Side chain choices for a nanobody against FAM136A

The target is protein FAM136A from Xenopus laevis: MAEEHQNRLQNAVDSMVKSLERDNIRKMQGKMFRCSAQCCEDNGASMQQVHHCIERCHTPLAQAQSLVTTELERFQNRLSRCTMNCSDQAKDAFDSGSKEAQVKAQLEGCVIKCAEEHMNLIPSMTKKLKDALAQADK

The starting binder is a 118-residue nanobody: QWQLVESGGGLVQAGGSLRLSCTASGFAVGFTRMGWYRQTAGNEREWVAFISSSGSTYYADSVKGRFTISRDNAKNTVYLQMNSLKPEDTAVYYCAAKGLSPLLPDHWGQGTPVTVSS

In silico complex, binder last:
């Protein structure tokens, strides 16, 4: 059923994001707060100097978050192209005189295939992101 | 690029009916969590109805029994059938598509105004 495959894909992406937050992003966020606190301890610094110091402390976390959202966006766009191709094929079949029940079954089968193919990409995407986040944390 | 275009808004008397349409491009509505929201001037957008990728439907208490969300996957369109309309249903109605992850932005249409006269 397309419903089960769609739910499995959604749950796998959510689990990946939770793992990245727990194992990588949370550590970087802690480092950012400790770094920012140190910026505030310099009684001789100007207001602009404290602001710039804090901005530098936030850069690694911002870059890490951008890495994750960029990869998620690429994954979503790839999935969307796959499912939109399914919709185009279903429209073509309908316009060519195929029966509504047959068109619906074709569309469902095509979308299930998209979900399964993208499900298979999640382990390598997770490894890529964990490696990139670990490198950024050095 | 994900795009959503709402249509079907207008002026209707209380007790009347109106059907809103939301046509999507760049993604398949049947694989996407979709919803309808509404907004009156000076207020936050209020959730109205939701359809999951599996086709399950959910409604705000204020519209249950009066509004029905549905979709036509072949036309890549989501609908909101609004019956027994009340003056308090007057608002700009927006269609929304949820991203695959909470870390990705939701996508919104430009809205279609609905006015219910007493």
């Amino acid at each position: 059923m397309a419903e089960e495959h769609q739910n499995r894909l959604q749950n796998a992406v959510d689990s990946m994001v939770k793992s990245l937050e727990r194992d990588n992003i949370r550590k970087m966020q802690g480092k950012m707060f400790r770094c920012s606190a140190q910026c505030c301890e310099d009684n001789g610094a100007s207001m602009q100097q404290v602001h710039h110091c804090i901005e530098r402390c936030h850069t690694p976390l911002a870059q890490a978050q951008s890495l994750v959202t960029t990869e998620l966006e690429r994954f979503q766009n790839r999935l969307s192209r796959c499912t939109m191709n399914c919709s185009d094929q279903a429209k073509d079949a309908f316009d060519s005189g195929s029966k509504e029940a047959q068109v619906k079954a074709q569309l469902e089968g095509c979308v299930i295939k998209c979900a399964e193919e993208h499900m298979n990409l999640i382990p390598s995407m997770t490894k890529k992101l964990k490696d990139a986040l670990a490198q950024a944390d050095k | 690029q994900w795009q959503l275009v709402e249509s079907g808004g207008g002026l209707v008397q209380a007790g009347g009916s109106l059907r809103l349409s939301c046509t999507a491009s760049g993604f398949a509505v049947g694989f996407t969590r979709m919803g309808w929201y509404r907004q009156t001037a000076g207020n936050e957008r209020e959730w109205v109805a939701f359809i999951s990728s599996s086709g399950s439907t959910y409604y705000a208490d204020s519209v249950k029994g009066r509004f029905t969300i549905s979709r036509d996957n072949a036309k890549n369109t989501v609908y909101l059938q609004m019956n027994s309309l009340k003056p308090e249903d007057t608002a700009v109605y927006y269609c929304a598509a949820k991203g695959l992850s909470p870390l990705l932005p939701d996508h919104w249409g430009q809205g279609t105004p609905v006015t219910v006269s007493s």

The site lies across the target's helices. In the starting complex, F31 in the binder's CDR1 loop rests among target residues including Q6, L79, T83 and V111. CDR2 meets target E3, and the CDR3 leucines L100, L103 and L104 cover a surface that includes target V13, V17, L72 and Q76. Numbering runs sequentially along each chain and follows no antibody scheme.

All structures and binding outcomes here are computed, and none is measured. Each step edits the binder and is compared with the incumbent, the best design so far.

Step 1. What happens when A28Y and L103Y put tyrosines into CDR1 and CDR3?

Prediction: The calculation favors the pair, which becomes the incumbent. A28 touches only target T83, whereas Y28 also reaches M84, S87, L107 and V111. Y103 keeps the leucine's contact with target V17 but gives up L72. The ring's reach into a largely hydrophobic patch makes position 28 a plausible source of the gain, though the edits are not separated.

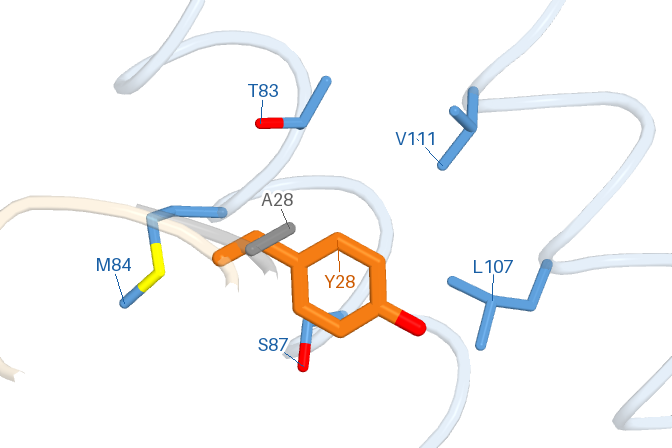
A28Y beside target T83, M84, S87, L107 and V111, with the old side chain gray, the new one orange and target residues blue. Here and below, any dashes link polar atoms that lie close in one sampled model; the text follows the consensus of the predictions, so the two can differ.

Step 2. How do Y28I, Y58E and P102R fare together?

Prediction: Predicted binding is stronger, and all three edits carry forward. In CDR3, P102 only grazes target D14, while R102 forms a salt bridge and a backbone hydrogen bond with it, despite the positive target K18 nearby. I28 retreats to target T83 and M84, and position 58 in CDR2 has no lasting contact before or after. The charge pairing may outweigh the lost packing.

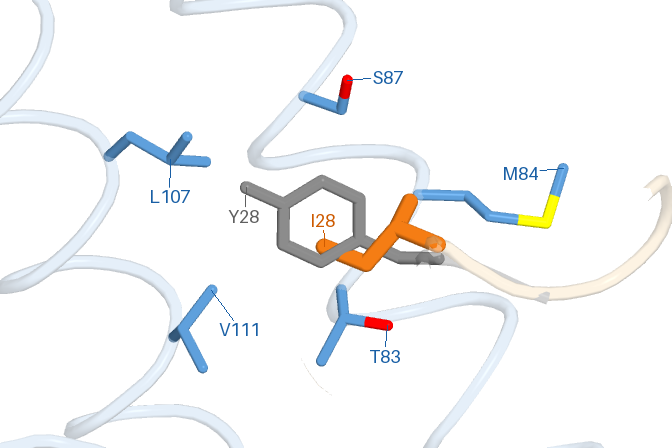
Y28I beside target T83, M84, S87, L107 and V111.

Step 3. What comes of R33K in CDR1 with S52T and S53R in CDR2?

Prediction: The predicted effect is negative, so the incumbent stays. R33 lies against target Q6 and hydrogen bonds to N7, but K33 holds no steady contact. R53 picks up bonds to target N7 and Q10, apparently without rescuing the combination. Position 52 only brushes target E3 either way.

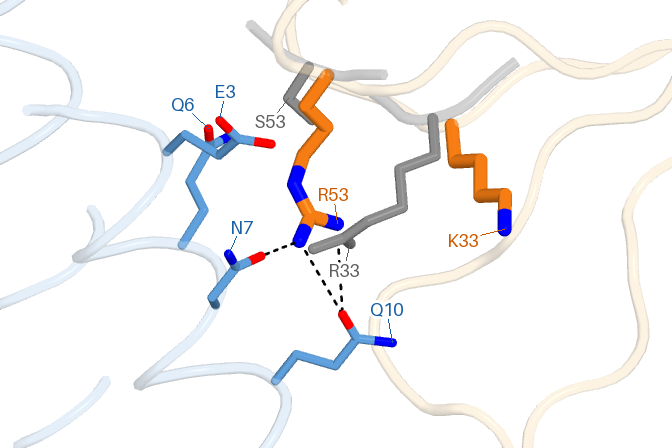
S53R and R33K near target E3, Q6, N7 and Q10.

Step 4. And F27V, R102Y and Y103G?

Prediction: This set is strongly disfavored by the calculation. It removes the arginine that pairs with target D14 and the ring that covers D14, V17 and K18, while binder F27 has only glancing contacts to lose. The CDR3 edits are the likelier cause, but the variant cannot be placed reliably, so its new contacts are unknown.

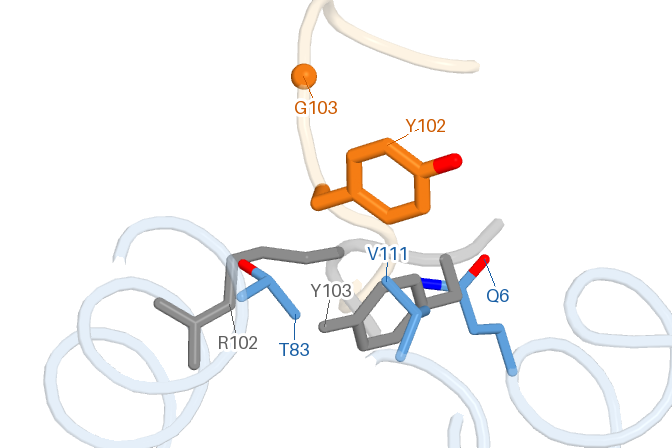
R102Y and Y103G, with the old binder laid onto the new pose and target Q6, T83 and V111 drawn.

Step 5. What do I28A and Y103F do?

Prediction: They weaken predicted binding. A28 keeps target M84 but loses T83, while F103 touches the same target residues as the tyrosine. Binder R33 also loses its bond to target N7. Reduced packing at 28 is a reasonable explanation, although the missing hydroxyl at 103 may matter too.

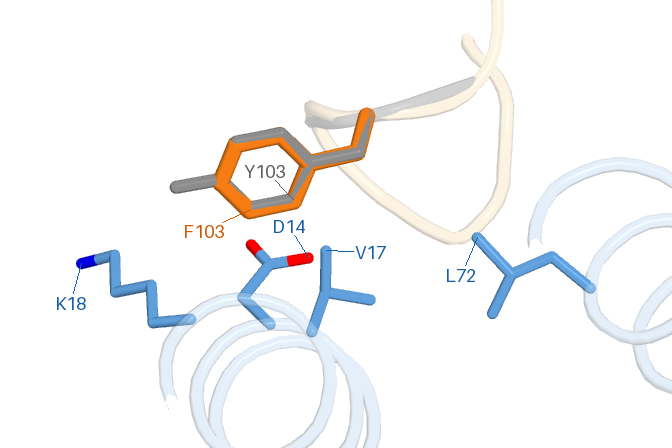
Y103F beside target D14, V17, K18 and L72.

Step 6. How does CDR3 respond to R102P, Y103F and L104F?

Prediction: The predicted effect is large and negative, and no dependable pose emerges. Proline can neither pair with target D14 nor donate a backbone hydrogen bond, and phenylalanine may fit poorly where L104 meets target L72 and Q76. Both ideas are inferences from the incumbent's contacts alone.

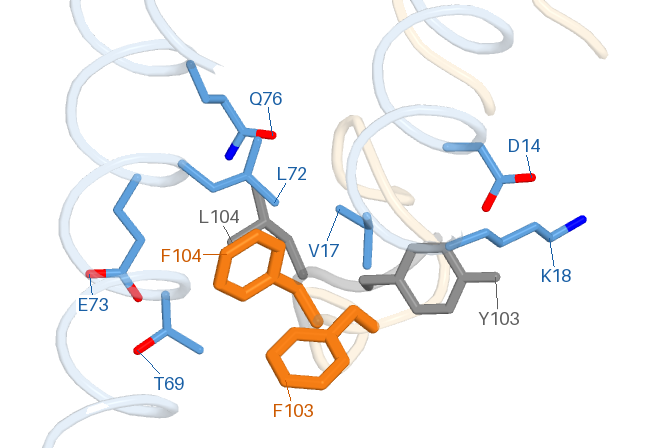
L104F and Y103F with target D14, V17, K18, T69, L72, E73 and Q76.

Step 7. What does R33K do alone?

Prediction: Predicted binding is weaker. The contacts with target Q6 and N7 disappear again. Since lysine keeps the positive charge, the difference probably lies in arginine's longer reach and its flat guanidinium group, which bonds well to amide side chains.

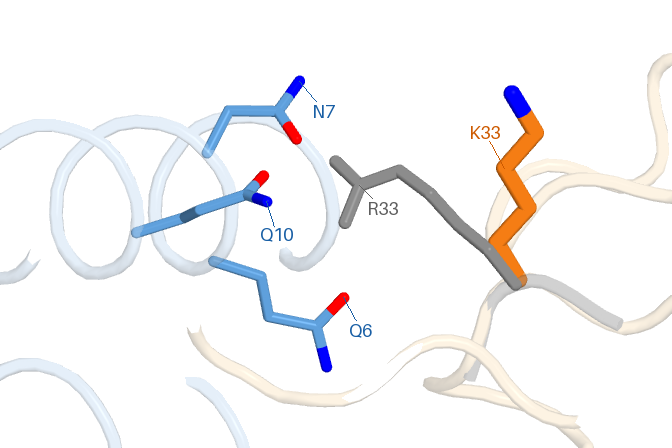
R33K near target Q6, N7 and Q10.

Step 8. What if S53I accompanies R33K?

Prediction: The predicted effect is about neutral, and the incumbent stays. K33 remains disengaged, while I53 trades serine's hydrogen bond to target Q6 for packing against it and still touches E3. Comparison with step 7 suggests that isoleucine offsets the cost of the lysine.

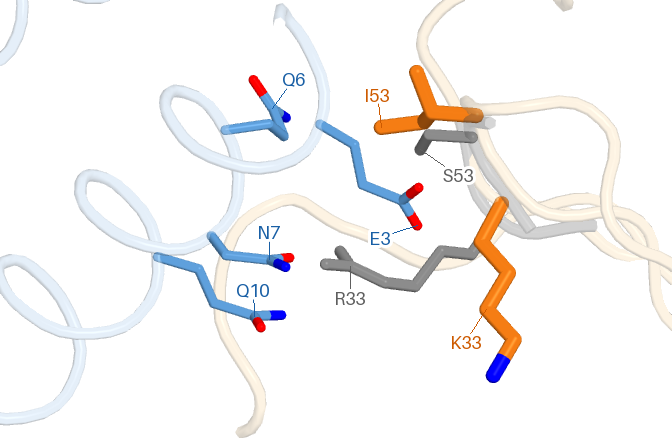
S53I and R33K near target E3, Q6, N7 and Q10.

Step 9. Where does I28Y leave the design?

Prediction: It is slightly favored by the calculation and becomes the incumbent. Y28 keeps target T83, lets go of M84 and extends to S87, L107 and V111. This single edit supports the value of the ring's reach, though the margin over isoleucine is small.

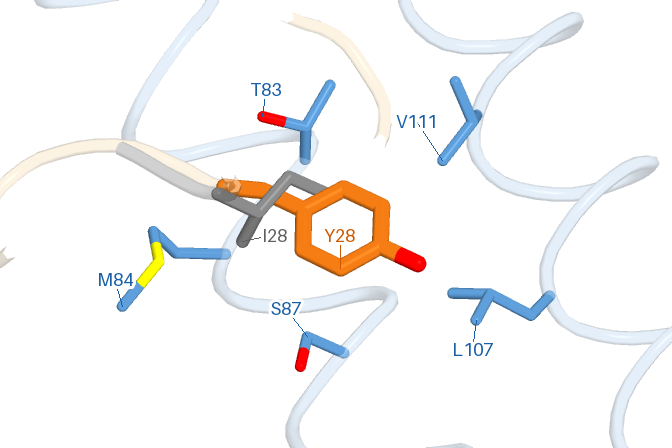
I28Y beside target T83, M84, S87, L107 and V111.

Step 10. What follows from Y28T and R102P?

Prediction: Predicted binding is much weaker. T28 hydrogen bonds to target T83 and touches M84, but falls short of S87, L107 and V111. P102 rests against target D14 without the salt bridge or backbone bond. With grip reduced at both ends of the site, neither edit can take all the blame.

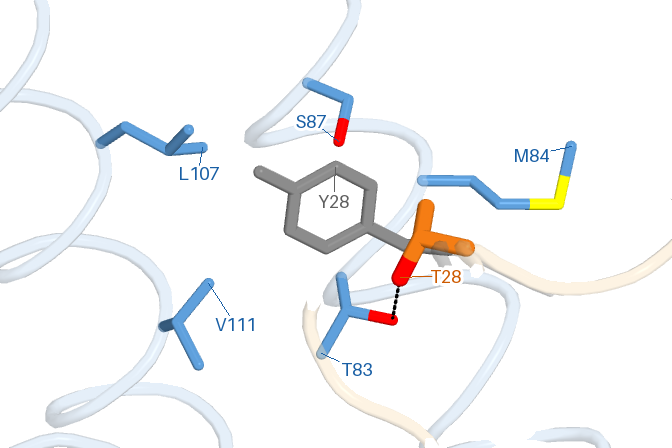
Y28T beside target T83, M84, S87, L107 and V111.

Step 11. How about F31Y with L104K?

Prediction: The calculation disfavors them. Y31 keeps the backbone bond to target Q6 and gains L107, but stops packing against Q6, L79 and T83. K104 retains target L72, loses E73 and Q76, and forms no salt bridge with E73. Both edits add polarity where nonpolar packing seems to fit better.

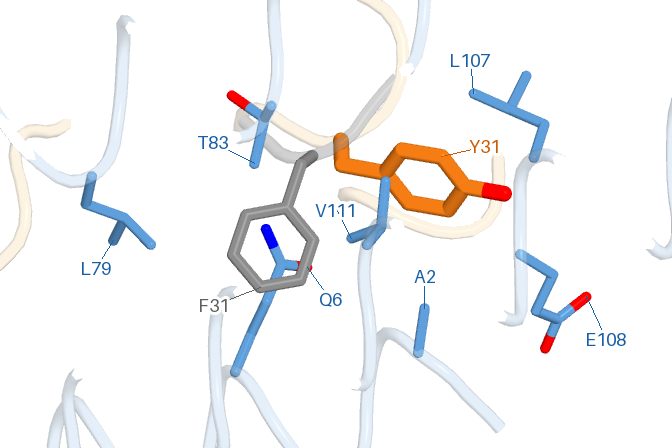
F31Y among target A2, Q6, L79, T83, L107, E108 and V111.

Step 12. What is the effect of S53N?

Prediction: The predicted effect is negative. S53 hydrogen bonds to target Q6, whereas N53 leans against E3, and neighboring binder S54 loses its backbone bond to that glutamate. Disturbed hydrogen bonding is a likelier cause than size alone, since isoleucine is tolerated here in step 8.

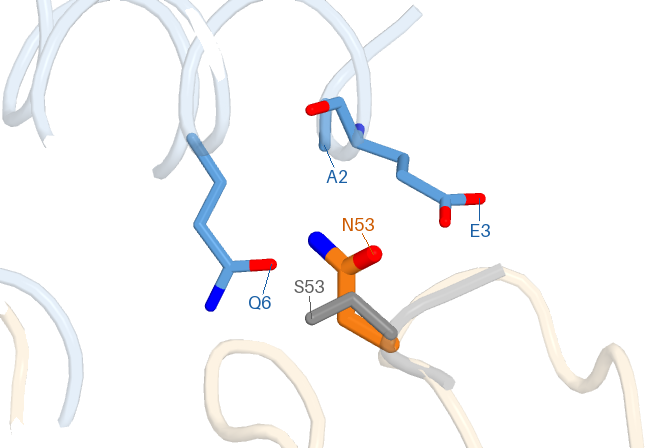
S53N near target A2, E3 and Q6.

Step 13. How do Y28A and R33K combine?

Prediction: Together they make predicted binding far weaker. A28 gives up the tyrosine's patch and only skims target M84 and S87, while K33 loses Q6, N7 and Q10. Between them, binder F31 no longer packs against target A2, Q6 or T83, suggesting that CDR1 loosens more broadly.

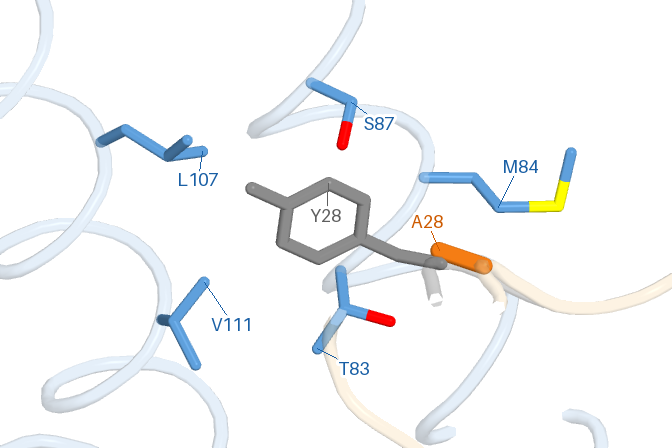
Y28A beside target T83, M84, S87, L107 and V111.

Step 14. What do F31Y, G99N and Y103Q bring?

Prediction: The trio is disfavored by the calculation. N99 in CDR3 gains a hydrogen bond to target Q76, which glycine hardly reaches. However, Y31 loses target L79, and Q103 keeps V17 while losing D14 and K18. The new bond apparently does not repay the lost packing.

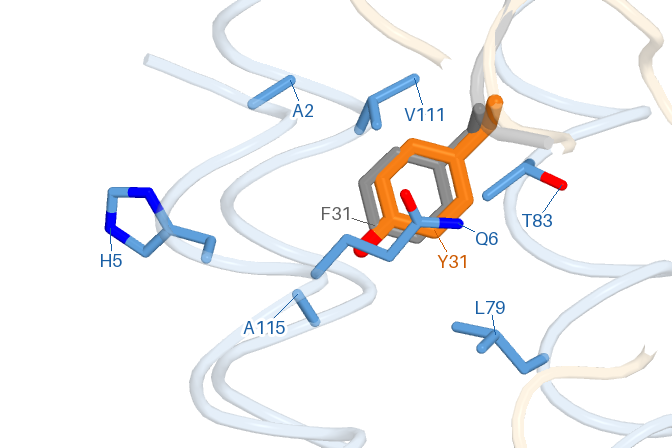
F31Y among target A2, H5, Q6, L79, T83, V111 and A115.

Step 15. What does L100P do in CDR3?

Prediction: Predicted binding is essentially unchanged, so the incumbent keeps its leucine. P100 holds target F75 and Q76 but loses L9, L79 and the backbone bond to Q76. New bonds from binder S52 to target E3 and from binder R102 to target Q10 may compensate, though the contacts do not clearly explain the tie.

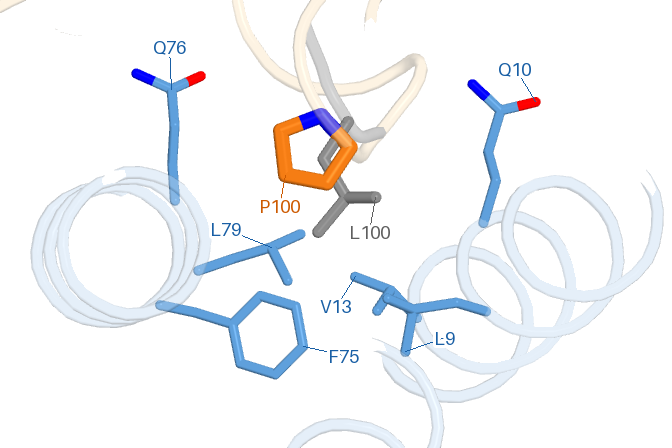
L100P among target L9, Q10, V13, F75, Q76 and L79.

The best design overall is the one from step 9, which differs from the start by A28Y, Y58E, P102R and L103Y. Its predicted binding is far stronger than the starting design's, and its interface is modelled with confidence.

Its sequence is: QWQLVESGGGLVQAGGSLRLSCTASGFYVGFTRMGWYRQTAGNEREWVAFISSSGSTEYADSVKGRFTISRDNAKNTVYLQMNSLKPEDTAVYYCAAKGLSRYLPDHWGQGTPVTVSS

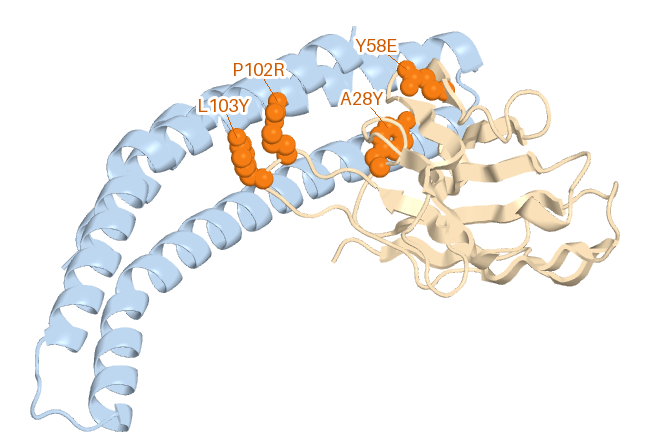
The final complex, with the target pale blue, the binder pale orange and side chains that differ from the start as orange spheres.

Against this target, the predictions favor a binder that engages through both CDR1 and CDR3. In CDR1, that means a large side chain at 28, ideally a tyrosine reaching target L107 and V111, with F31 against target L79 and T83, and R33 bonding to target N7 and Q10. In CDR3, they favor R102 paired with target D14, Y103 over V17 and K18, and L104 against L72 and Q76, although these choices, like F31, are tested only in combinations. In CDR2, serine at 53 suits target Q6. Binder position 100 accepts leucine or proline, and E58 has no evident interface role.

The predictions argue against shrinking binder position 28 to alanine or threonine, putting asparagine at 53, or using lysine at 33 without a compensating edit. Combinations that add polarity at 31 or 104 are also disfavored, and every variant that gives up R102 has far weaker predicted binding.